# Supplementary Note: Residue Changes in a Helical Minibinder against GDP-mannose Pyrophosphatase

The target is GDP-mannose pyrophosphatase from Neisseriales.

Target sequence: MDLTENRIDGDVVYQGGFFEVTRDQVRLPGGRTSQREFIRHPGAVAVFAALPDGRLVFERQFRYPAGREFLEIPAGKIDPHESPLATARRELLEETGYAAAHWWQLPTGYPCIGYSDERIVYFVAEGLVSGERRLDEGEFLEVLTLSLDEVRRLAASGELCDGKTLAGLYWYEQFLAGRIERIAAV

Starting binder sequence, the first baseline: GSEDAAEYLEALLEILENAENDEDADALEEEYSAVFEEELREADDEEAEELRERKRRFEEEYERRRRER

Folding the sequences together gives this model.
Amino acid sequence: MDLTENRIDGDVVYQGGFFEVTRDQVRLPGGRTSQREFIRHPGAVAVFAALPDGRLVFERQFRYPAGREFLEIPAGKIDPHESPLATARRELLEETGYAAAHWWQLPTGYPCIGYSDERIVYFVAEGLVSGERRLDEGEFLEVLTLSLDEVRRLAASGELCDGKTLAGLYWYEQFLAGRIERIAAV
Amino acid sequence: GSEDAAEYLEALLEILENAENDEDADALEEEYSAVFEEELREADDEEAEELRERKRRFEEEYERRRRER
Repeated sequence: MDLTENRIDGDVVYQGGFFEVTRDQVRLPGGRTSQREFIRHPGAVAVFAALPDGRLVFERQFRYPAGREFLEIPAGKIDPHESPLATARRELLEETGYAAAHWWQLPTGYPCIGYSDERIVYFVAEGLVSGERRLDEGEFLEVLTLSLDEVRRLAASGELCDGKTLAGLYWYEQFLAGRIERIAAV
Repeated sequence: GSEDAAEYLEALLEILENAENDEDADALEEEYSAVFEEELREADDEEAEELRERKRRFEEEYERRRRER
């Protein structure tokens, strides 16, 4: 059975600063119509930036919607007309001060498929060089480094509970294990 | 866009100017070259000329540091 739902028409019902909420009418399999409300999102990148000793660059940041701080890997929204890789390079440098010589592709994740088209393009960055970070106006975060063992313990305890980071961590572990081919990012 | 890439490439030059060791300088040259090639593929003639001029400045600093090793 083809499970495709085809857009008939629809409207943007809320225009936010970076996302919009849309309400579409769609044709279901079998011919009936239904309504789909969802968030259209510009997409994001997330980076496993690894130091030579295997420690990963992390951030601590307050996330207003959840009302608390989270441990996260560096991440940022994809800007118009910027490729995911270009975004990843820029966000890593701006948030953490690190540039990197080598960039490897990880899978793309879809964190919110029930209500958003948000995608997260994951990368591994190696050959890190420290420079001066430059946070956007209104952006506040702390940079720290964690060993993979510490990351695993924090995930097991629930202290690391950011969904994009946990999903990415699964792929990063597969990458380290050689179950994901080391493909240069593009 | 091209403005973001130019800012990034200038940031790499700044880091190179302050690099403390040869391994960092070599990593920066590698990253610079990768970004340069990516941007050049998308560039028009004016943008390409600007990119090449930026690259010359970066390569001059890189060569200067290499000779001092």

The structures and binding outcomes described here all come from a structure prediction model; none has been measured.

## Round 1: Gly1→Tyr + Leu12→Phe + Ile15→Leu

The Gly1→Tyr + Leu12→Phe + Ile15→Leu variant is predicted to associate with the target far less readily than the baseline, so the starting design is kept. In that design, Gly1, in the binder's N-terminal loop, lies lightly against the target's His81. Leu12 and Ile15 are on the binder's first helix: Leu12 makes slight contact with the target's Ala99, while Ile15 packs against its Gly131. In the variant, none of the three new residues is placed with confidence. The added aromatic bulk at positions 1 and 12 may be hard to accommodate, but the changes come together and the loss cannot be assigned to any one of them.

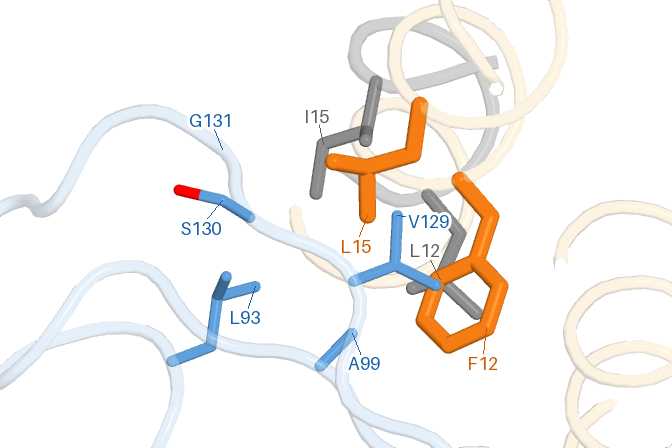
Close-up of Leu12→Phe and Ile15→Leu, with old side chains in gray, new ones in orange and the target's Leu93, Ala99, Val129, Ser130 and Gly131 in blue. These views use one predicted model apiece and draw its polar contacts as dashes; only those that persist from model to model count as bonds in the text.

## Round 2: Glu31→Ala

The Glu31→Ala variant, modelled in complex with the target, is seemingly a stronger binder than the baseline, and it becomes the new baseline. Glu31 sits on the binder's second helix, where it forms a salt bridge with the target's Arg89, packs against Ala100 and hydrogen-bonds to Trp103. Ala31 gives all of this up for light contact with the target's Ala100 and Ala101. On a count of interactions the change looks like a loss. A likely reason for the gain is that a small, apolar side chain suits the neighboring alanines better than a charged one does.

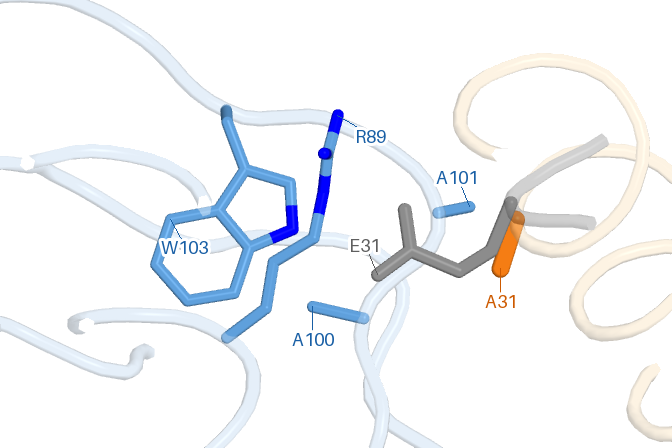
Close-up of Glu31→Ala, with the target's Arg89, Ala100, Ala101 and Trp103.

## Round 3: Ala27→Gly

With Ala27→Gly, binding is predicted to come out far weaker than for the baseline, which stays in place. Ala27, on the second helix, lightly touches the target's Ala101, Gly127 and Val129. Gly27 keeps slight contact with Ala101 and Val129 but loses Gly127. Glycine has no side chain to offer this apolar patch, which probably counts against it. Even so, the contact that disappears is small beside the size of the predicted drop, so the interface explains the result only in part.

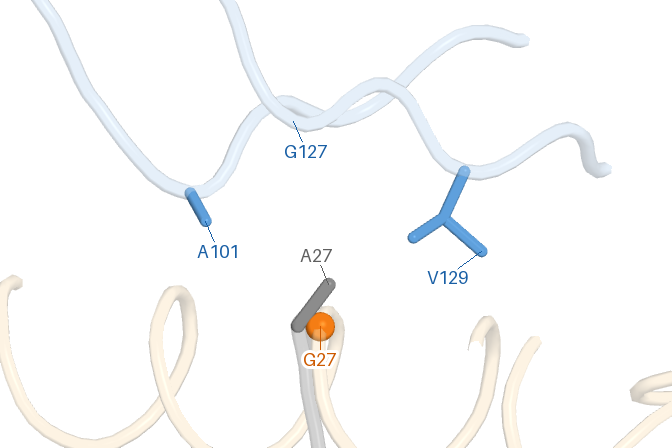
Close-up of Ala27→Gly, with the target's Ala101, Gly127 and Val129.

## Round 4: Glu38→Asp

Bottom line on Glu38→Asp: predicted binding is essentially unaffected, and the baseline is retained. Residue 38 lies toward the far end of the second helix, where Glu38 forms a salt bridge with the target's Arg89. Asp38 forms the same salt bridge. The two side chains differ in length by one methylene group but carry the same negative charge, and that charge is probably what matters most opposite an arginine.

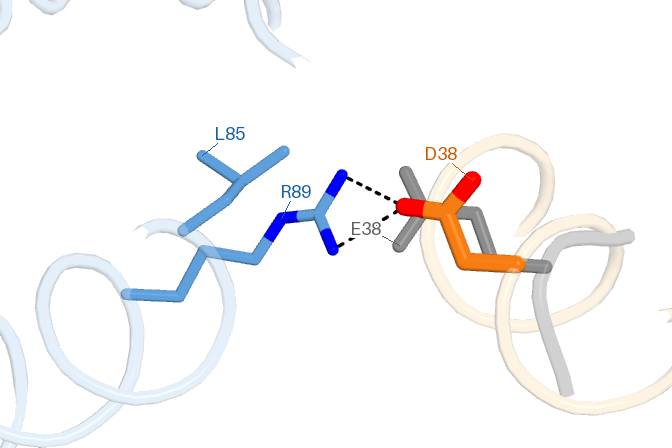
Close-up of Glu38→Asp, with the target's Leu85 and Arg89.

## Round 5: Ala11→Phe

Taken alone, the Ala11→Phe variant is predicted to bind the target less tightly than the baseline, and it is not carried forward. Ala11, on the first helix, has only slight contact with the target's Leu93. Phe11 makes much more of the position, packing against both Leu93 and Arg134. More contact does not bring stronger predicted binding here. The ring may simply be too bulky for a place that alanine fills comfortably, though the contacts themselves do not show this.

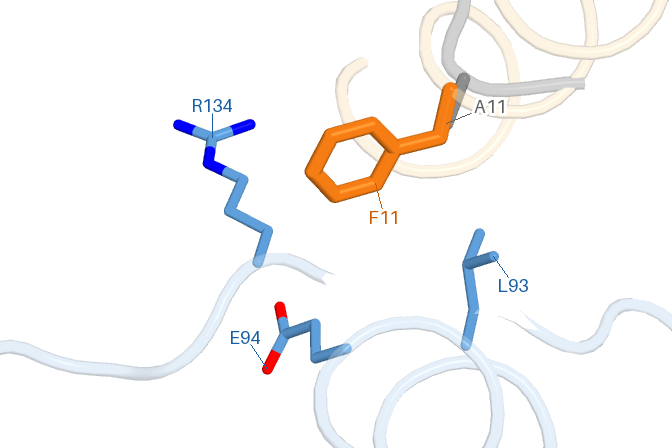
Close-up of Ala11→Phe, with the target's Leu93, Glu94 and Arg134.

## Round 6: Ile15→Met

The Ile15→Met variant is predicted to associate with the target more readily than the baseline, and it replaces it. Ile15, on the first helix, packs against the target's Gly131. Met15 packs instead against Ala99 and Val129, two apolar residues on the target's strands. Methionine is longer than isoleucine and unbranched near the backbone, so it can plausibly reach this apolar surface while remaining uncharged itself.

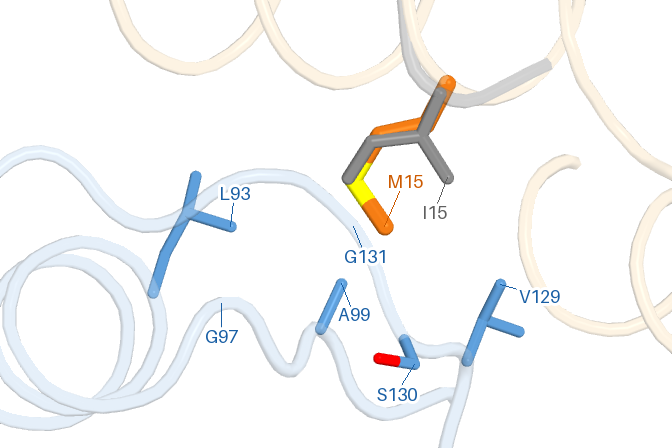
Close-up of Ile15→Met, with the target's Leu93, Gly97, Ala99, Val129, Ser130 and Gly131.

## Round 7: Asp24→Phe

The Asp24→Phe variant, modelled in complex with the target, is seemingly a far weaker binder, and the baseline stands. Asp24, near the start of the second helix, packs against the target's Val129. An aromatic residue might be expected to enjoy a valine neighbor, yet Phe24 has no confidently predicted position at the interface. Its much greater size is a likely obstacle, although without a reliable placement the contacts cannot confirm it.

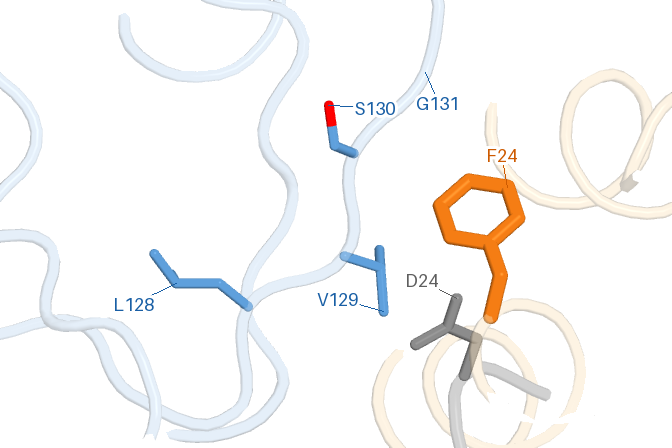
Close-up of Asp24→Phe, with the target's Leu128, Val129, Ser130 and Gly131.

## Round 8: Asp4→Ala

With Asp4→Ala, binding is predicted to come out about equal to the baseline, which is kept. Asp4, at the start of the first helix, sits near the target's Asp79 and Glu82, so like charges face each other. Ala4 removes the binder's share of that negative charge and makes only light contact with Glu82. Relief from repulsion might be expected to help, but alanine also brings little of its own, which may be why the prediction hardly moves.

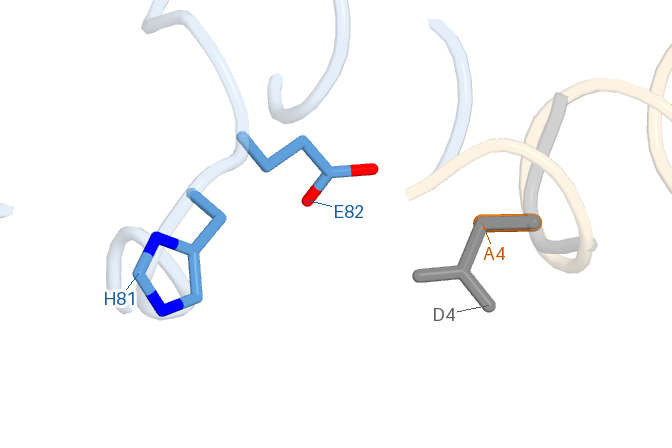
Close-up of Asp4→Ala, with the target's His81 and Glu82.

## Round 9: Tyr8→Asp

Bottom line on Tyr8→Asp: far poorer predicted binding, and no change of baseline. Tyr8, on the first helix, packs against the target's Arg89, Arg90 and Leu93. Asp8 still packs on Leu93 and gains a salt bridge with Arg134, but it loses both other arginines and lies near the like-charged Glu94. Other binder residues shift too: Glu7 gains a salt bridge with Arg134 while Glu14 loses its own, Met15 no longer packs on Ala99, and Val35 no longer packs on Arg89. The small, charged aspartate probably cannot replace the broad aromatic surface of tyrosine.

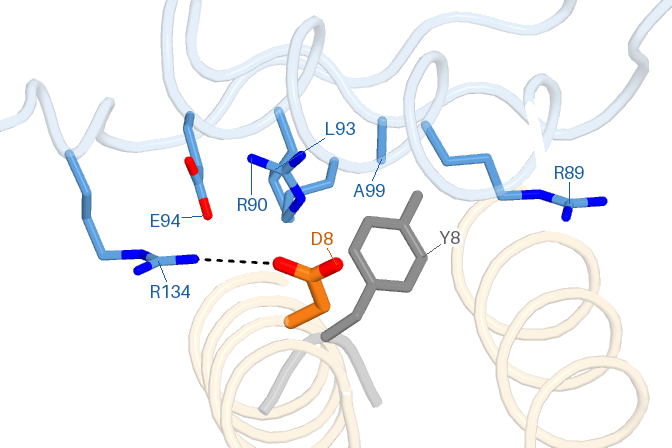
Close-up of Tyr8→Asp, with the target's Arg89, Arg90, Leu93, Glu94, Ala99 and Arg134.

## Round 10: Ala27→Met

Taken alone, the Ala27→Met variant is predicted to bind the target about as tightly as the baseline, which remains unchanged. The light touch of Ala27 on the target's Ala101, Gly127 and Val129 becomes full packing against the same three residues. The site evidently has room for a larger apolar side chain, at least in the model. Why the added packing brings no predicted gain is not clear from the contacts.

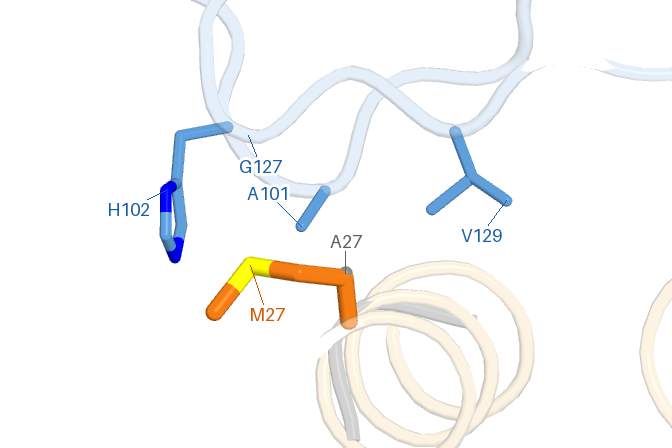
Close-up of Ala27→Met, with the target's Ala101, His102, Gly127 and Val129.

## Round 11: Met15→Arg

The Met15→Arg variant is predicted to associate with the target less readily than the baseline, so Met15 stays. Met15 packs against the target's Ala99 and Val129. Arg15 turns to other neighbors, packing on Leu93 and Gly131, while its side chain hydrogen-bonds to the backbone of Gly97 and Glu132. These new polar interactions do not make up for what is lost, probably because a positive charge is a poor match for a largely apolar patch.

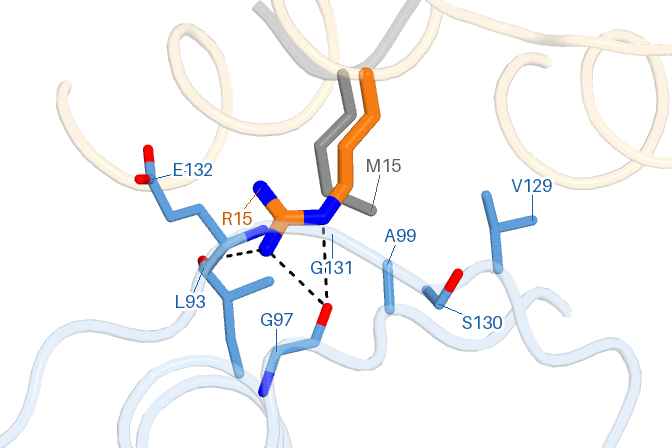
Close-up of Met15→Arg, with the target's Leu93, Gly97, Ala99, Val129, Ser130, Gly131 and Glu132.

## Round 12: Asp4→Gln + Asn21→Thr + Ala27→Leu

The Asp4→Gln + Asn21→Thr + Ala27→Leu variant, modelled in complex with the target, is seemingly a stronger binder, and it becomes the new baseline. On the first helix, Asp4 faces like charge at the target's Asp79 and Glu82; Gln4 hydrogen-bonds to Asp79. Residue 21, in the loop between the helices, has no steady target contact before or after. On the second helix, Leu27 packs on Ala101, Gly127 and Val129, which Ala27 only grazes. A neutral, polar residue near Asp79 and a larger apolar one at position 27 both make chemical sense, but the gain belongs to the set and cannot be divided.

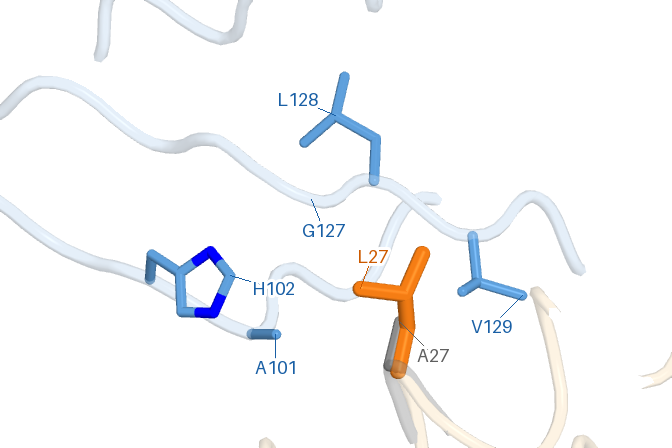
Close-up of Ala27→Leu, with the target's Ala101, His102, Gly127, Leu128 and Val129.

## Round 13: Gly1→Ser

With Gly1→Ser, binding is predicted to come out about equal to the baseline, which is retained. Gly1 lightly touches the target's His81. Ser1 forms a hydrogen bond with His81, but it runs from backbone to backbone, so the new hydroxyl group takes no part in it. A side chain that adds no interaction of its own is a plausible reason for so little change.

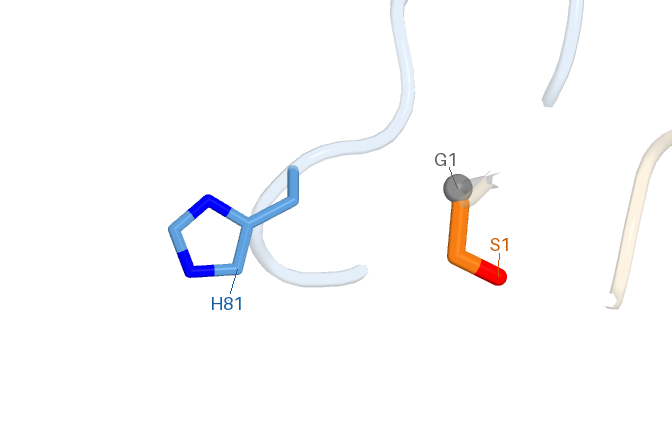
Close-up of Gly1→Ser, with the target's His81.

## Round 14: Gly1→Ser + Asp22→Ala + Asp24→Asn

Bottom line on Gly1→Ser + Asp22→Ala + Asp24→Asn: predicted binding is about the same, and the baseline does not move. Ser1 now only grazes the target's His81, without the backbone hydrogen bond of the previous round. Residue 22, at the start of the second helix, has no steady target contact in either form. Asn24 packs on Val129 just as Asp24 does, and Met15 additionally packs on Ser130 and Gly131. Asparagine is close to aspartate in size, which may be why it is accepted here, though the three changes are tested only together.

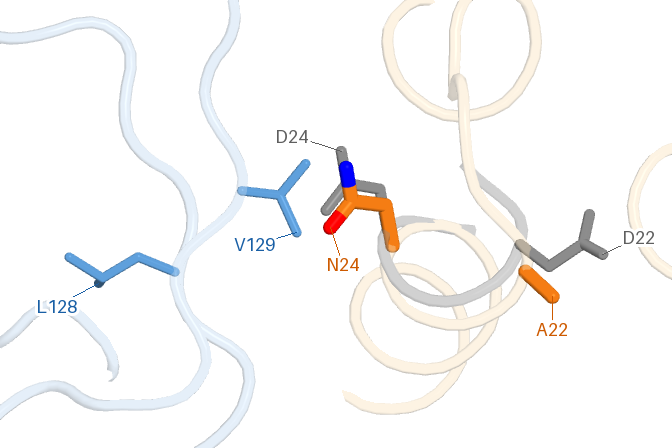
Close-up of Asp22→Ala and Asp24→Asn, with the target's Leu128 and Val129.

## Round 15: Tyr8→Trp + Leu27→Lys + Val35→Leu

Together, Tyr8→Trp + Leu27→Lys + Val35→Leu are predicted to bind the target far less tightly than the baseline, which is kept. Trp8 still packs on the target's Arg89 and Arg90 but loses Leu93. Lys27 holds Gly127 and Val129 but loses Ala101. On the second helix, Leu35 only brushes Arg89, where Val35 packs against it. Glu38 gains a hydrogen bond to Ser83. A charged lysine in an apolar patch is a likely liability, but the share of each change remains unknown.

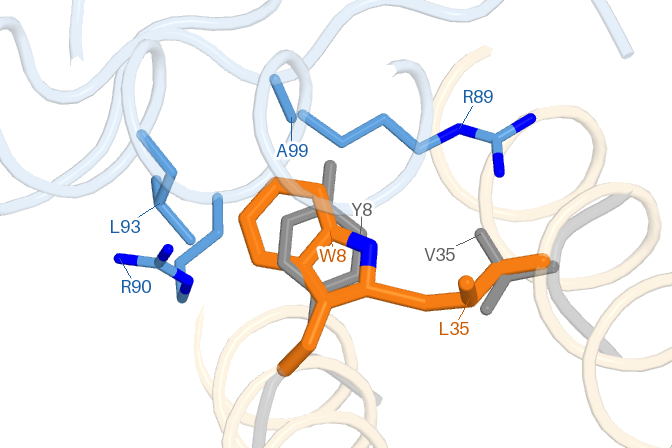
Close-up of Tyr8→Trp and Val35→Leu, with the target's Arg89, Arg90, Leu93 and Ala99.

## Round 16: Met15→Val + Leu28→Phe + Glu30→Ser

The Met15→Val + Leu28→Phe + Glu30→Ser variant is predicted to associate with the target far less readily than the baseline, which stands. In the baseline, Met15 packs on the target's Ala99 and Val129. Leu28 and Glu30 are on the second helix: Leu28 packs on Val129, and Glu30 hydrogen-bonds to His102. None of the three replacements has a confidently predicted position. Valine is shorter than methionine and phenylalanine bulkier than leucine, so poor fit is plausible, but no single change can be blamed.

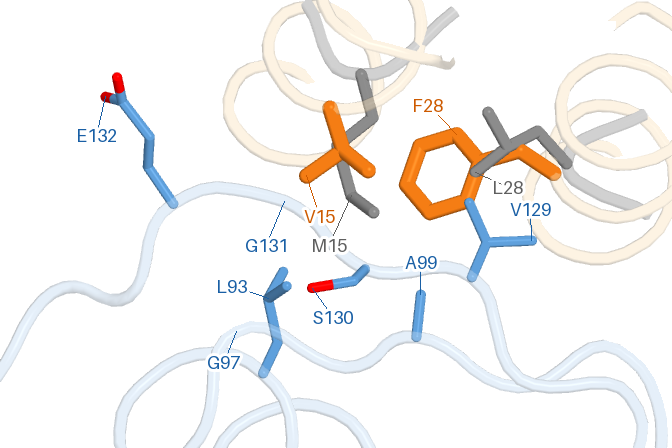
Close-up of Met15→Val and Leu28→Phe, with the target's Leu93, Gly97, Ala99, Val129, Ser130, Gly131 and Glu132.

## The final design

The best design overall is the baseline set in round 12. It differs from the start by Asp4→Gln, Ile15→Met, Asn21→Thr, Ala27→Leu and Glu31→Ala, and is predicted to bind far more strongly than the starting design.

Final binder sequence: GSEQAAEYLEALLEMLENAETDEDADLLEEAYSAVFEEELREADDEEAEELRERKRRFEEEYERRRRER

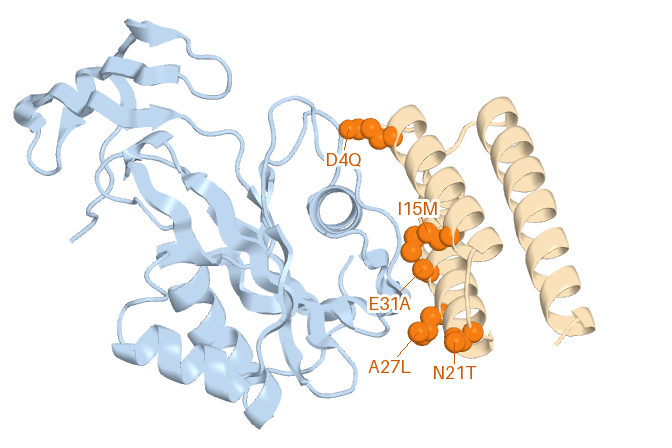
The whole final complex, with the target in pale blue, the binder in pale orange and the side chains that differ from the start as orange spheres.

## What this target wants from a binder

The predictions favor an apolar core flanked by matched polar contacts. At the core, binder positions 15, 27 and 28 face the target's Ala99, Ala101, Gly127 and Val129. Position 15 favors methionine over isoleucine or arginine; leucine and valine appear only in losing combinations. Position 27 needs more than glycine: alanine and methionine are predicted to be equivalent, and leucine belongs to a winning set. Leu28 is best left alone, though its only replacement is tested in company. Position 31 favors small, apolar alanine over glutamate.

Around this core, position 8 wants an aromatic side chain over the target's Arg89, Arg90 and Leu93. Tyrosine is the safe choice: aspartate fares far worse, and tryptophan is untested alone. Position 38 wants a negative charge for Arg89, from either glutamate or aspartate. Near the target's Asp79 and Glu82, position 4 tolerates losing its negative charge, and glutamine is a reasonable choice there, though its own effect is not isolated.

The predictions advise against phenylalanine at positions 11 and 24, and against positive charge at position 15. They also caution against judging a change by its contacts alone: Ala11→Phe gains contact and is predicted to weaken binding, while Glu31→Ala loses a salt bridge and is predicted to strengthen it.